The starting design was a nanobody against ribosomal silencing factor RsfS from Bacillota. Its CDR3 lay on the target's strands, its CDR2 met a neighbouring loop, and CDR1 and several framework residues gathered around a helix. All structures and binding effects described here were predicted by computation, and none was measured in a laboratory.

Target sequence: MSSKSIEMAHKIANWIEEKKGQNIQILDISELSTLADYFVLASGSSNTQVQSIADFIEEKSAEYKFSLLRKEGYQTGQWILLDYSEVIVHIFQQEEREFYKLEHLWQDAKNIEYPQV

Starting nanobody: EVQVVESGGGLVQPGGSLRLSCAASGFTFSDDSTTIGWYRQAPGNQHERVAIIYDGGKTAYPDSVKGRFTISRDNAKNTGYLQMNSLKSEDTAVYYCAALTWDGGIGLYWGQGTQVTVSS

Backbone model:
């Protein structure tokens, strides 16, 4: 099942790239956390772009029948979390300090090389 | 309101011990939803993570404190702890607790900090 989780993480990273998301990272947290296998982290240049990225992910994930369990932070667009169970997506407004702190908090995680297609 | 508050800082002599506490309100600690980290910052230095306990229970420490600091949590008291032993002057800093939780609200919450001063 972990191969399906990484496949989902890569698809989400590609969708973020299509919407001009920045600083895209996939962190393998499966050896550290019981909550999920992967974090997908990205930034948008504005609160509106962060919301637009999240909307696109929701649209595309529904087409692939990925189940969105919860969405948090959408109204402010400062930090939006999309919970797909084994993959958790974090979209930050670029200047938000929380983005840097989350990466730093999980600094033991392995970065997954973002594939070129 | 969701927050964490540190306590237990103070003045201590080299070689001494302190136990810092990180008390949460507005959410409940659990083994499968809560990650707790401790950071410190001394004047002129960047923030350094000195301990973490992940929601799966794994812990990690940098070499500078390994063997001297121990992180733990008591979910029944909604409190994380940092036991600091064999303190050195280099450990002088403001210590911050950070908690990441899925319970009671998704987020990463930082305390205001507690001062630890190691001096003779």

With each chain numbered sequentially rather than by an antibody scheme, the interface centred on target L105 and W106. Binder T35 and L100 rested against both, while binder Y39, R49 and Y54 hydrogen-bonded to the L105 backbone. Binder R49 also formed a salt bridge with target D108. Each trial was made from the best design so far, called the reference, and compared with it.

## Trial 1: position 55

The mutation was D to K at position 55, in CDR2. The aspartate had hydrogen-bonded to target S33 and the T34 backbone and touched L35. The variant was a far poorer predicted binder and was dropped. It could not be placed reliably on the target, probably because a long, positive lysine cannot replace a compact hydrogen-bond acceptor.

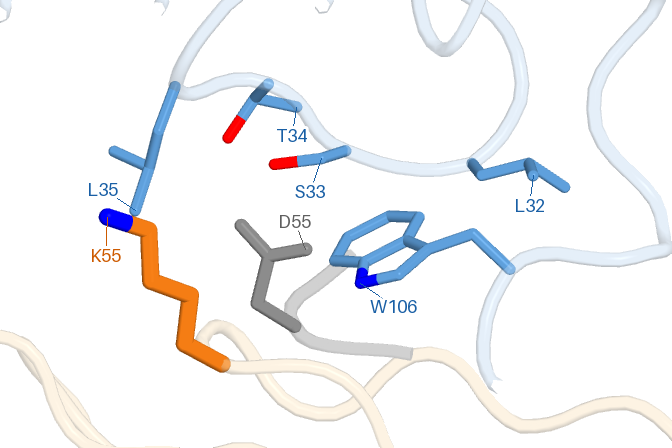
D to K at position 55, with the old side chain gray, the new one orange and target S33, T34 and L35 blue. Throughout, dashed lines are the polar contacts of just the one model drawn; only those that persist from model to model count as bonds in the text.

## Trial 2: positions 54 and 55

Y to N at position 54 was combined with D to S at position 55. The tyrosine had lain against target L32, W106 and D108, hydrogen-bonding to D108 and the L105 backbone, while the aspartate held target S33 and T34. A large predicted loss ruled out the pair. No dependable arrangement emerged, and either shorter side chain may have failed to reach its partners.

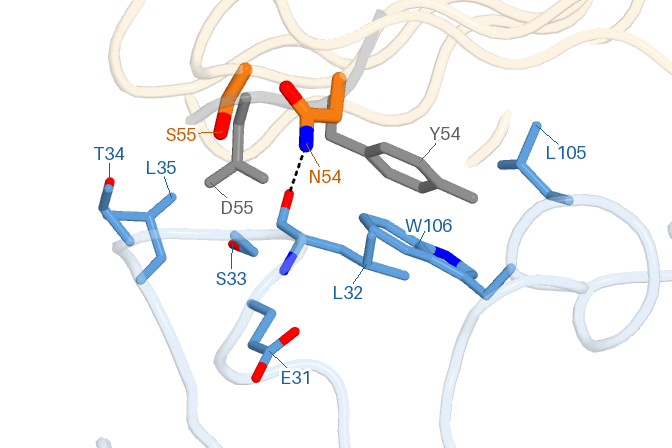
Y to N at position 54 and D to S at position 55, near target L32, S33, T34 and W106.

## Trial 3: position 52

I to V at position 52 trimmed a CDR2 side chain that rested on target L105. The modelled interaction got stronger, and this design became the reference. Valine only grazed target L105 and D108, while binder L108 shifted from target K101 to Y100 and L102. The smaller residue may have let the surfaces settle differently, although the contacts gave no clear explanation.

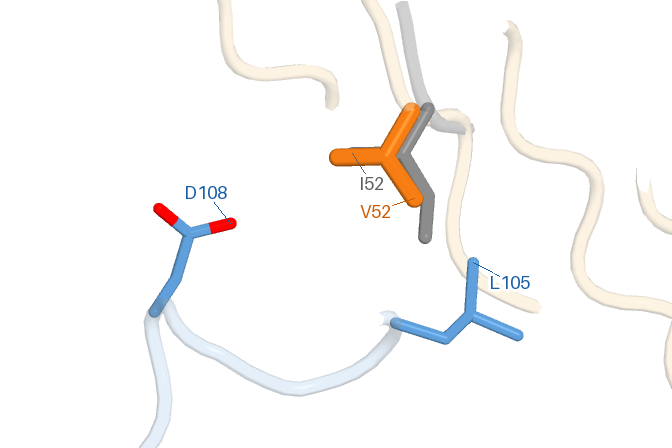
I to V at position 52, beside target L105 and D108.

## Trial 4: position 58

K to R at position 58 replaced a CDR2 lysine that touched target E31 and hydrogen-bonded to its backbone. Predicted binding was about the same, so lysine stayed. Arginine leaned on target L32 without that bond, suggesting that the bond was replaceable.

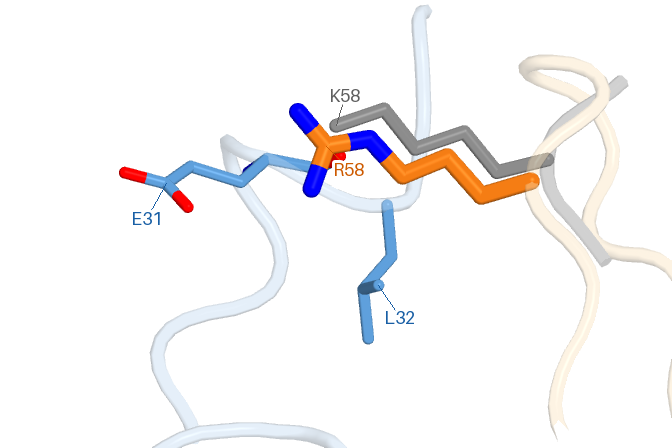
K to R at position 58, with target E31 and L32.

## Trial 5: position 33

In CDR1, S to T at position 33 added a methyl group to a residue that only brushed target L35. The variant was level with the reference by the score and was not kept. Threonine made the same marginal contact, as might be expected at the interface's edge.

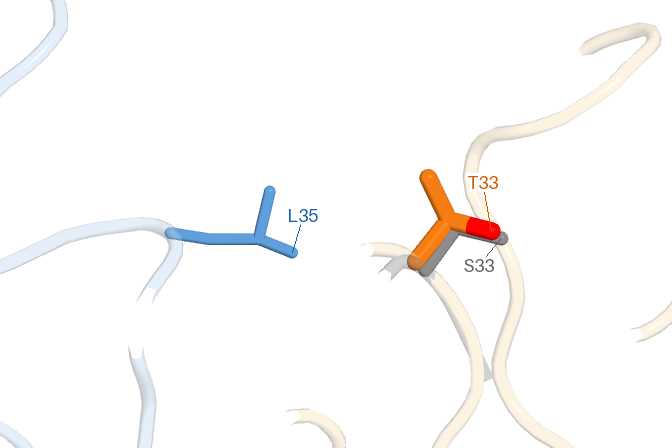
S to T at position 33, next to target L35.

## Trial 6: positions 54 and 100

Y to L at position 54 accompanied L to V at position 100. The tyrosine had bridged target L32, L105, W106 and D108, and the CDR3 leucine had sat against target L102, L105 and W106. This design was expected to be a much weaker binder and was discarded. Its placement was uncertain. Loss of the tyrosine's ring and hydroxyl, valine's shorter reach, or both could have been responsible.

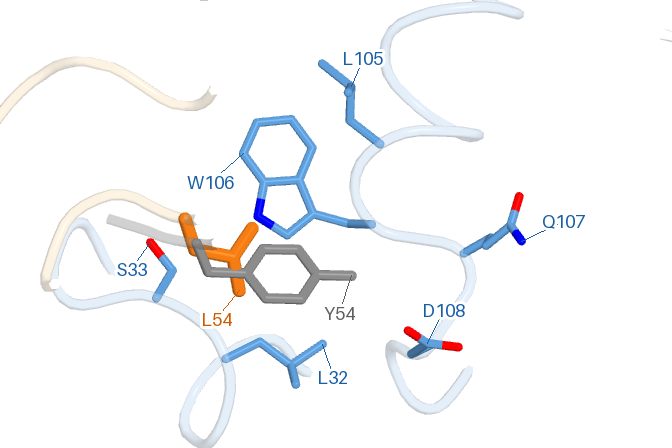
Y to L at position 54, among target L32, L105, W106 and D108.

## Trial 7: position 102

W to V at position 102 removed a large CDR3 ring system that contacted target L35 and F39. The modelled interaction was essentially unchanged, and the reference stood. Valine still reached target L35, and its backbone hydrogen-bonded to target R70. Tryptophan's bulk apparently offered little net benefit.

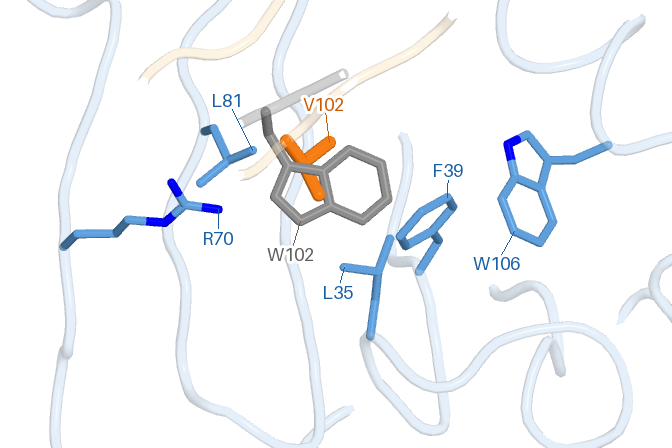
W to V at position 102, facing target L35, F39 and R70.

## Trial 8: positions 105 and 108

CDR3 received G to A at position 105 and L to F at position 108. The glycine had skimmed target E72, and the leucine had met target W79, Y100 and L102. There was no clear predicted gain or loss, and neither mutation was retained. Alanine lightly touched target R70 and E72, while phenylalanine added target L105 to the leucine's partners. Extra contact alone did not appear to be enough.

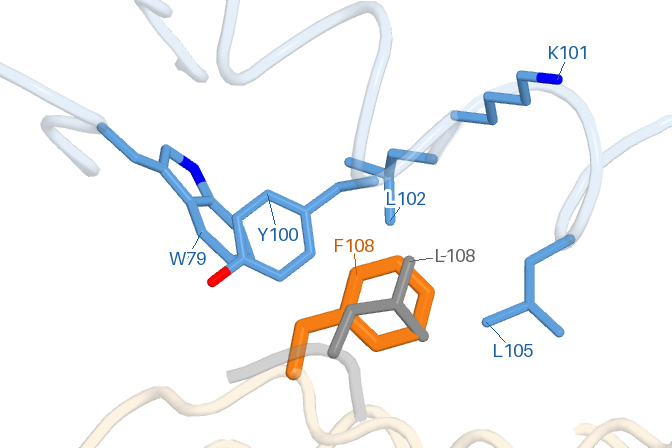
L to F at position 108, with target W79, Y100, L102 and L105.

## Trial 9: positions 32 and 100

This trial paired D to S at position 32 with L to K at position 100. The CDR1 aspartate had scarcely reached target T34 and L35, whereas the leucine lay on target L102, L105 and W106. The result was far inferior by the score and was set aside. No reliable complex was obtained. Burying a lysine's charge in a hydrophobic patch was the likelier cause, though the mutations were not separated.

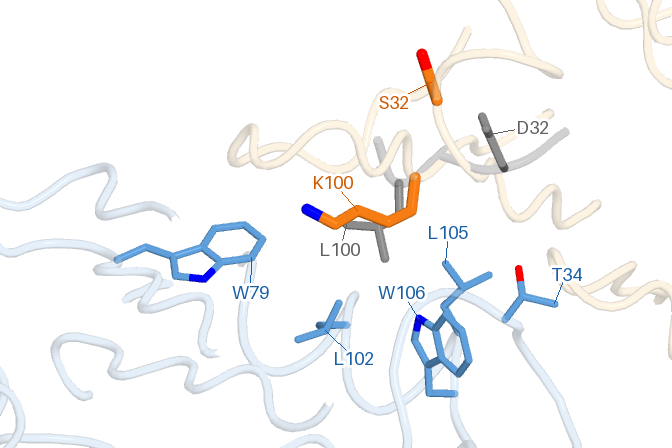
L to K at position 100 and D to S at position 32, with target T34, L102, L105 and W106.

## Trial 10: position 54

Y to S at position 54 was made alone, removing the ring that lay on target L32, W106 and D108. The predicted loss was large, and tyrosine remained. The variant had no well-defined position on the target. Serine has a hydroxyl too, but probably could neither fill the space nor reach target D108 and the L105 backbone.

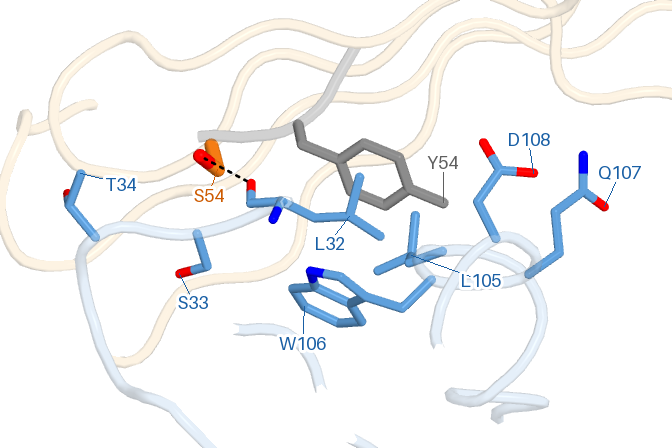
Y to S at position 54, near target L32, L105, W106 and D108.

## Trial 11: position 102

W to F at position 102 put a smaller aromatic ring where tryptophan had met target L35 and F39. The variant was a better predicted binder and became the reference, with V52 retained. Phenylalanine kept both contacts, added target L81 and H90, and made a backbone hydrogen bond to target R70. It plausibly fitted against the strands more easily than tryptophan while covering more of them than valine.

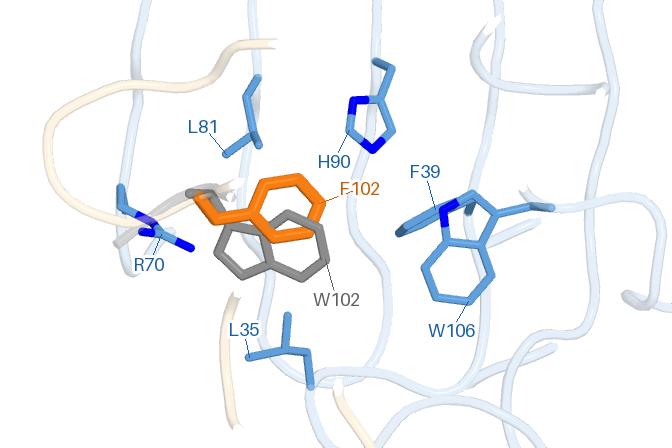
W to F at position 102, among target L35, F39, R70, L81 and H90.

## Trial 12: position 108

L to V at position 108 shortened a side chain then resting on target W79 and K101. The modelled interaction got weaker, so leucine was kept. Valine made only glancing contact with target W79 and L102, and binder Y39 lost a hydrogen bond to target H104. The position seemed to need length as well as hydrophobic character.

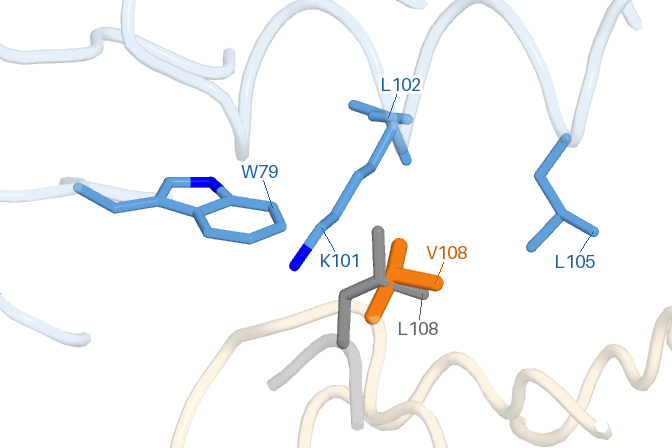
L to V at position 108, beside target W79, K101 and L102.

## Trial 13: positions 100 and 106

The mutations were L to F at position 100 and I to F at position 106, both in CDR3. The leucine had touched target W79, L102, L105 and W106, and the isoleucine target W79 and L81. Together they gave a predicted gain and entered the reference. Binder F100 exchanged target L105 for F39, and binder F106 added target E72. The broader rings may have filled this aromatic-rich surface better, but neither could be credited alone.

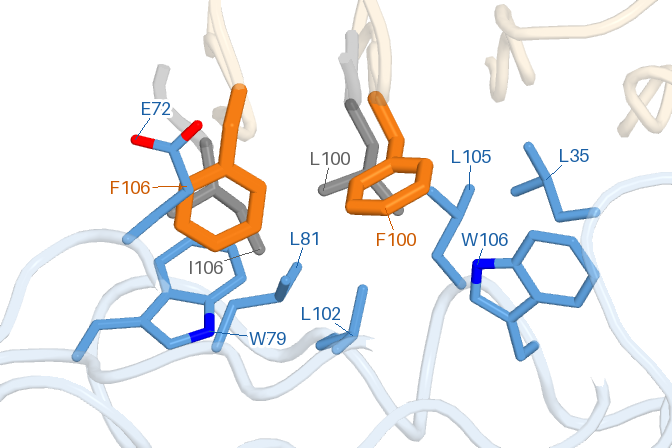
L to F at position 100 and I to F at position 106, with target E72, W79, L81 and W106.

## Trial 14: positions 103 and 108

D to S at position 103 came with L to D at position 108. The CDR3 aspartate had formed a salt bridge with target R70, and the leucine had covered target W79, Y100 and L102. Expected to be a far weaker binder, the variant was rejected. Serine hardly reached target R70, and the new aspartate kept only target W79. Both the broken salt bridge and a charge on a nonpolar surface may have contributed.

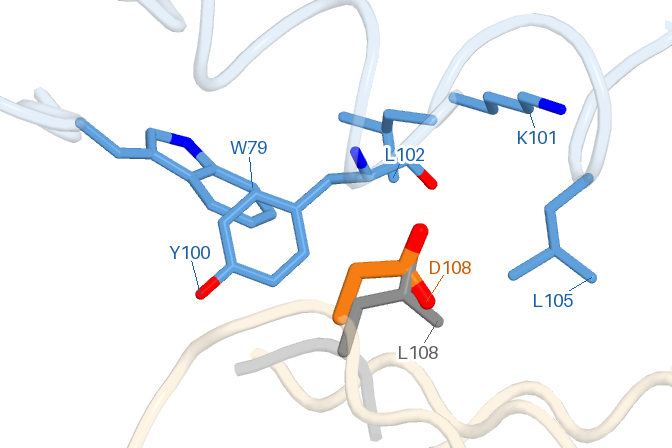
L to D at position 108, facing target W79, Y100 and L102.

## Trial 15: position 102

F to I at position 102 replaced a ring that now contacted target L35, R70, L81, D83 and I88. The two designs were comparable by the score, and phenylalanine stayed. Isoleucine preserved contact with target L35, R70 and L81, along with the backbone hydrogen bond. A medium-sized hydrophobic group therefore seemed sufficient, aromatic or not.

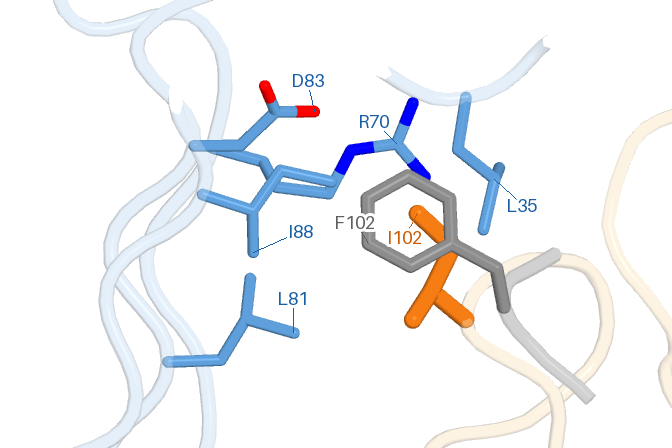
F to I at position 102, with target L35, R70, L81, D83 and I88.

## Trial 16: positions 56 and 100

G to N at position 56 was joined by F to L at position 100. The CDR2 glycine had been in faint contact with target L32 and T34, and the phenylalanine had lain among target F39, W79, L102 and W106. This was a poorer predicted binder and was not adopted. Asparagine touched target L32 and S33 and hydrogen-bonded to the E31 and L32 backbones, while leucine regained target L105 but lost F39 and W79. Losing the ring, or glycine's flexibility, may have outweighed the new bonds.

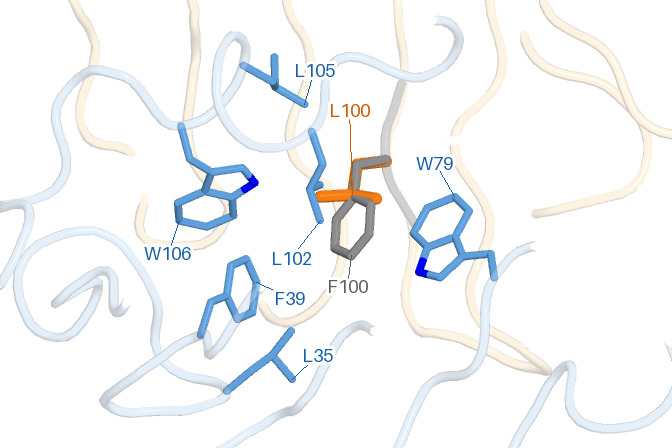
F to L at position 100, among target F39, W79, L102, L105 and W106.

## Trial 17: position 102

F to W at position 102 restored the starting residue in place of the ring touching target L35, R70, L81, D83 and I88. A predicted loss left the reference unchanged. Tryptophan kept its backbone bond to target R70 but lay against only L35 and L81, and binder D55 lost a hydrogen bond to target T34. As in trial 11, the larger ring appeared to fit less well.

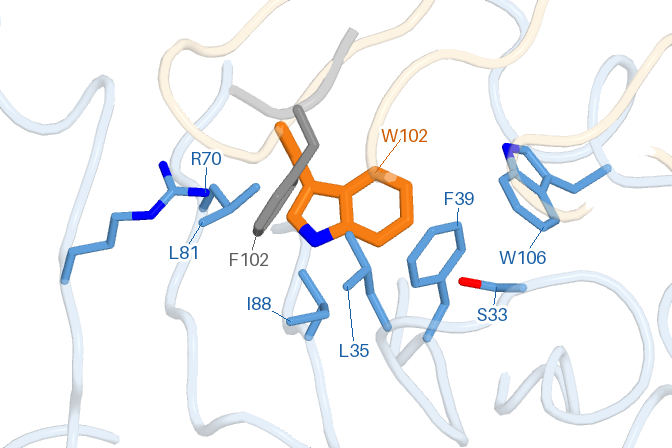
F to W at position 102, near target L35, R70, L81 and I88.

## Trial 18: position 35

T to F at position 35 enlarged a CDR1 residue tucked against target L105 and W106. The modelled interaction became much weaker, and threonine was retained. Phenylalanine touched target S33 and W106, while binder D55, K58 and F100 lost their packing against target L35, E31 and F39, respectively. The ring probably crowded the interface and displaced its neighbours.

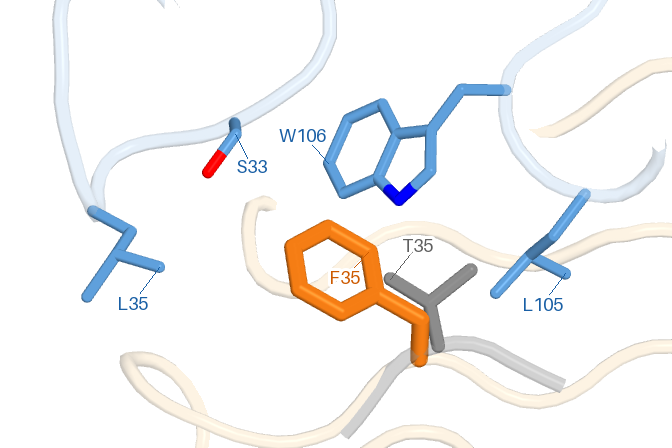
T to F at position 35, beside target S33, L105 and W106.

## The final design and the target's preferences

The best design came from trial 13 and carried I to V at position 52, L to F at position 100, W to F at position 102 and I to F at position 106. It was a far better predicted binder than the starting nanobody, and its interface was modelled with confidence.

Final nanobody: EVQVVESGGGLVQPGGSLRLSCAASGFTFSDDSTTIGWYRQAPGNQHERVAVIYDGGKTAYPDSVKGRFTISRDNAKNTGYLQMNSLKSEDTAVYYCAAFTFDGGFGLYWGQGTQVTVSS

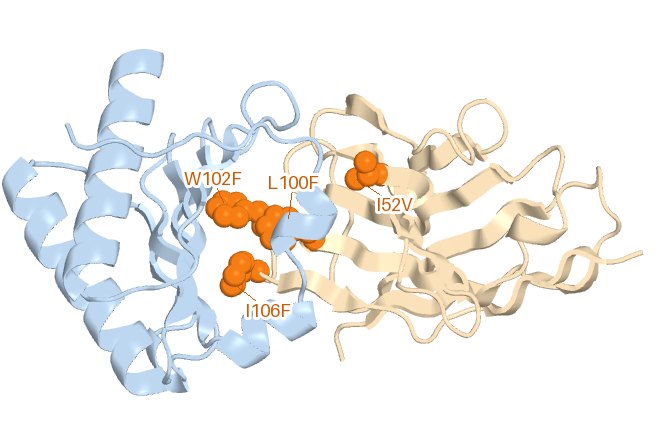
The whole final complex, with the target pale blue, the binder pale orange and side chains that differ from the start as orange spheres.

The predictions favored a hydrophobic CDR3 over the target's strands and helix. On the binder, this meant phenylalanines at 100 and 106 as a pair, phenylalanine or isoleucine at 102, and a nonpolar residue with at least leucine's reach at 108. They also favored compact residues near target L105, namely binder T35 and V52, and keeping binder Y54 and D55 as hydrogen-bonding anchors. The salt bridges from binder R49 to target D108 and from binder D103 to target R70 were present in the best design, though neither was tested alone. Binder positions 33 and 58 tolerated conservative mutations.

The predictions argued against shrinking binder Y54, reversing the charge at 55, placing a large ring at 35 or using tryptophan at 102. On the less direct evidence of paired mutations, they also disfavored charged side chains at binder positions 100 and 108, where the target presented a largely hydrophobic surface.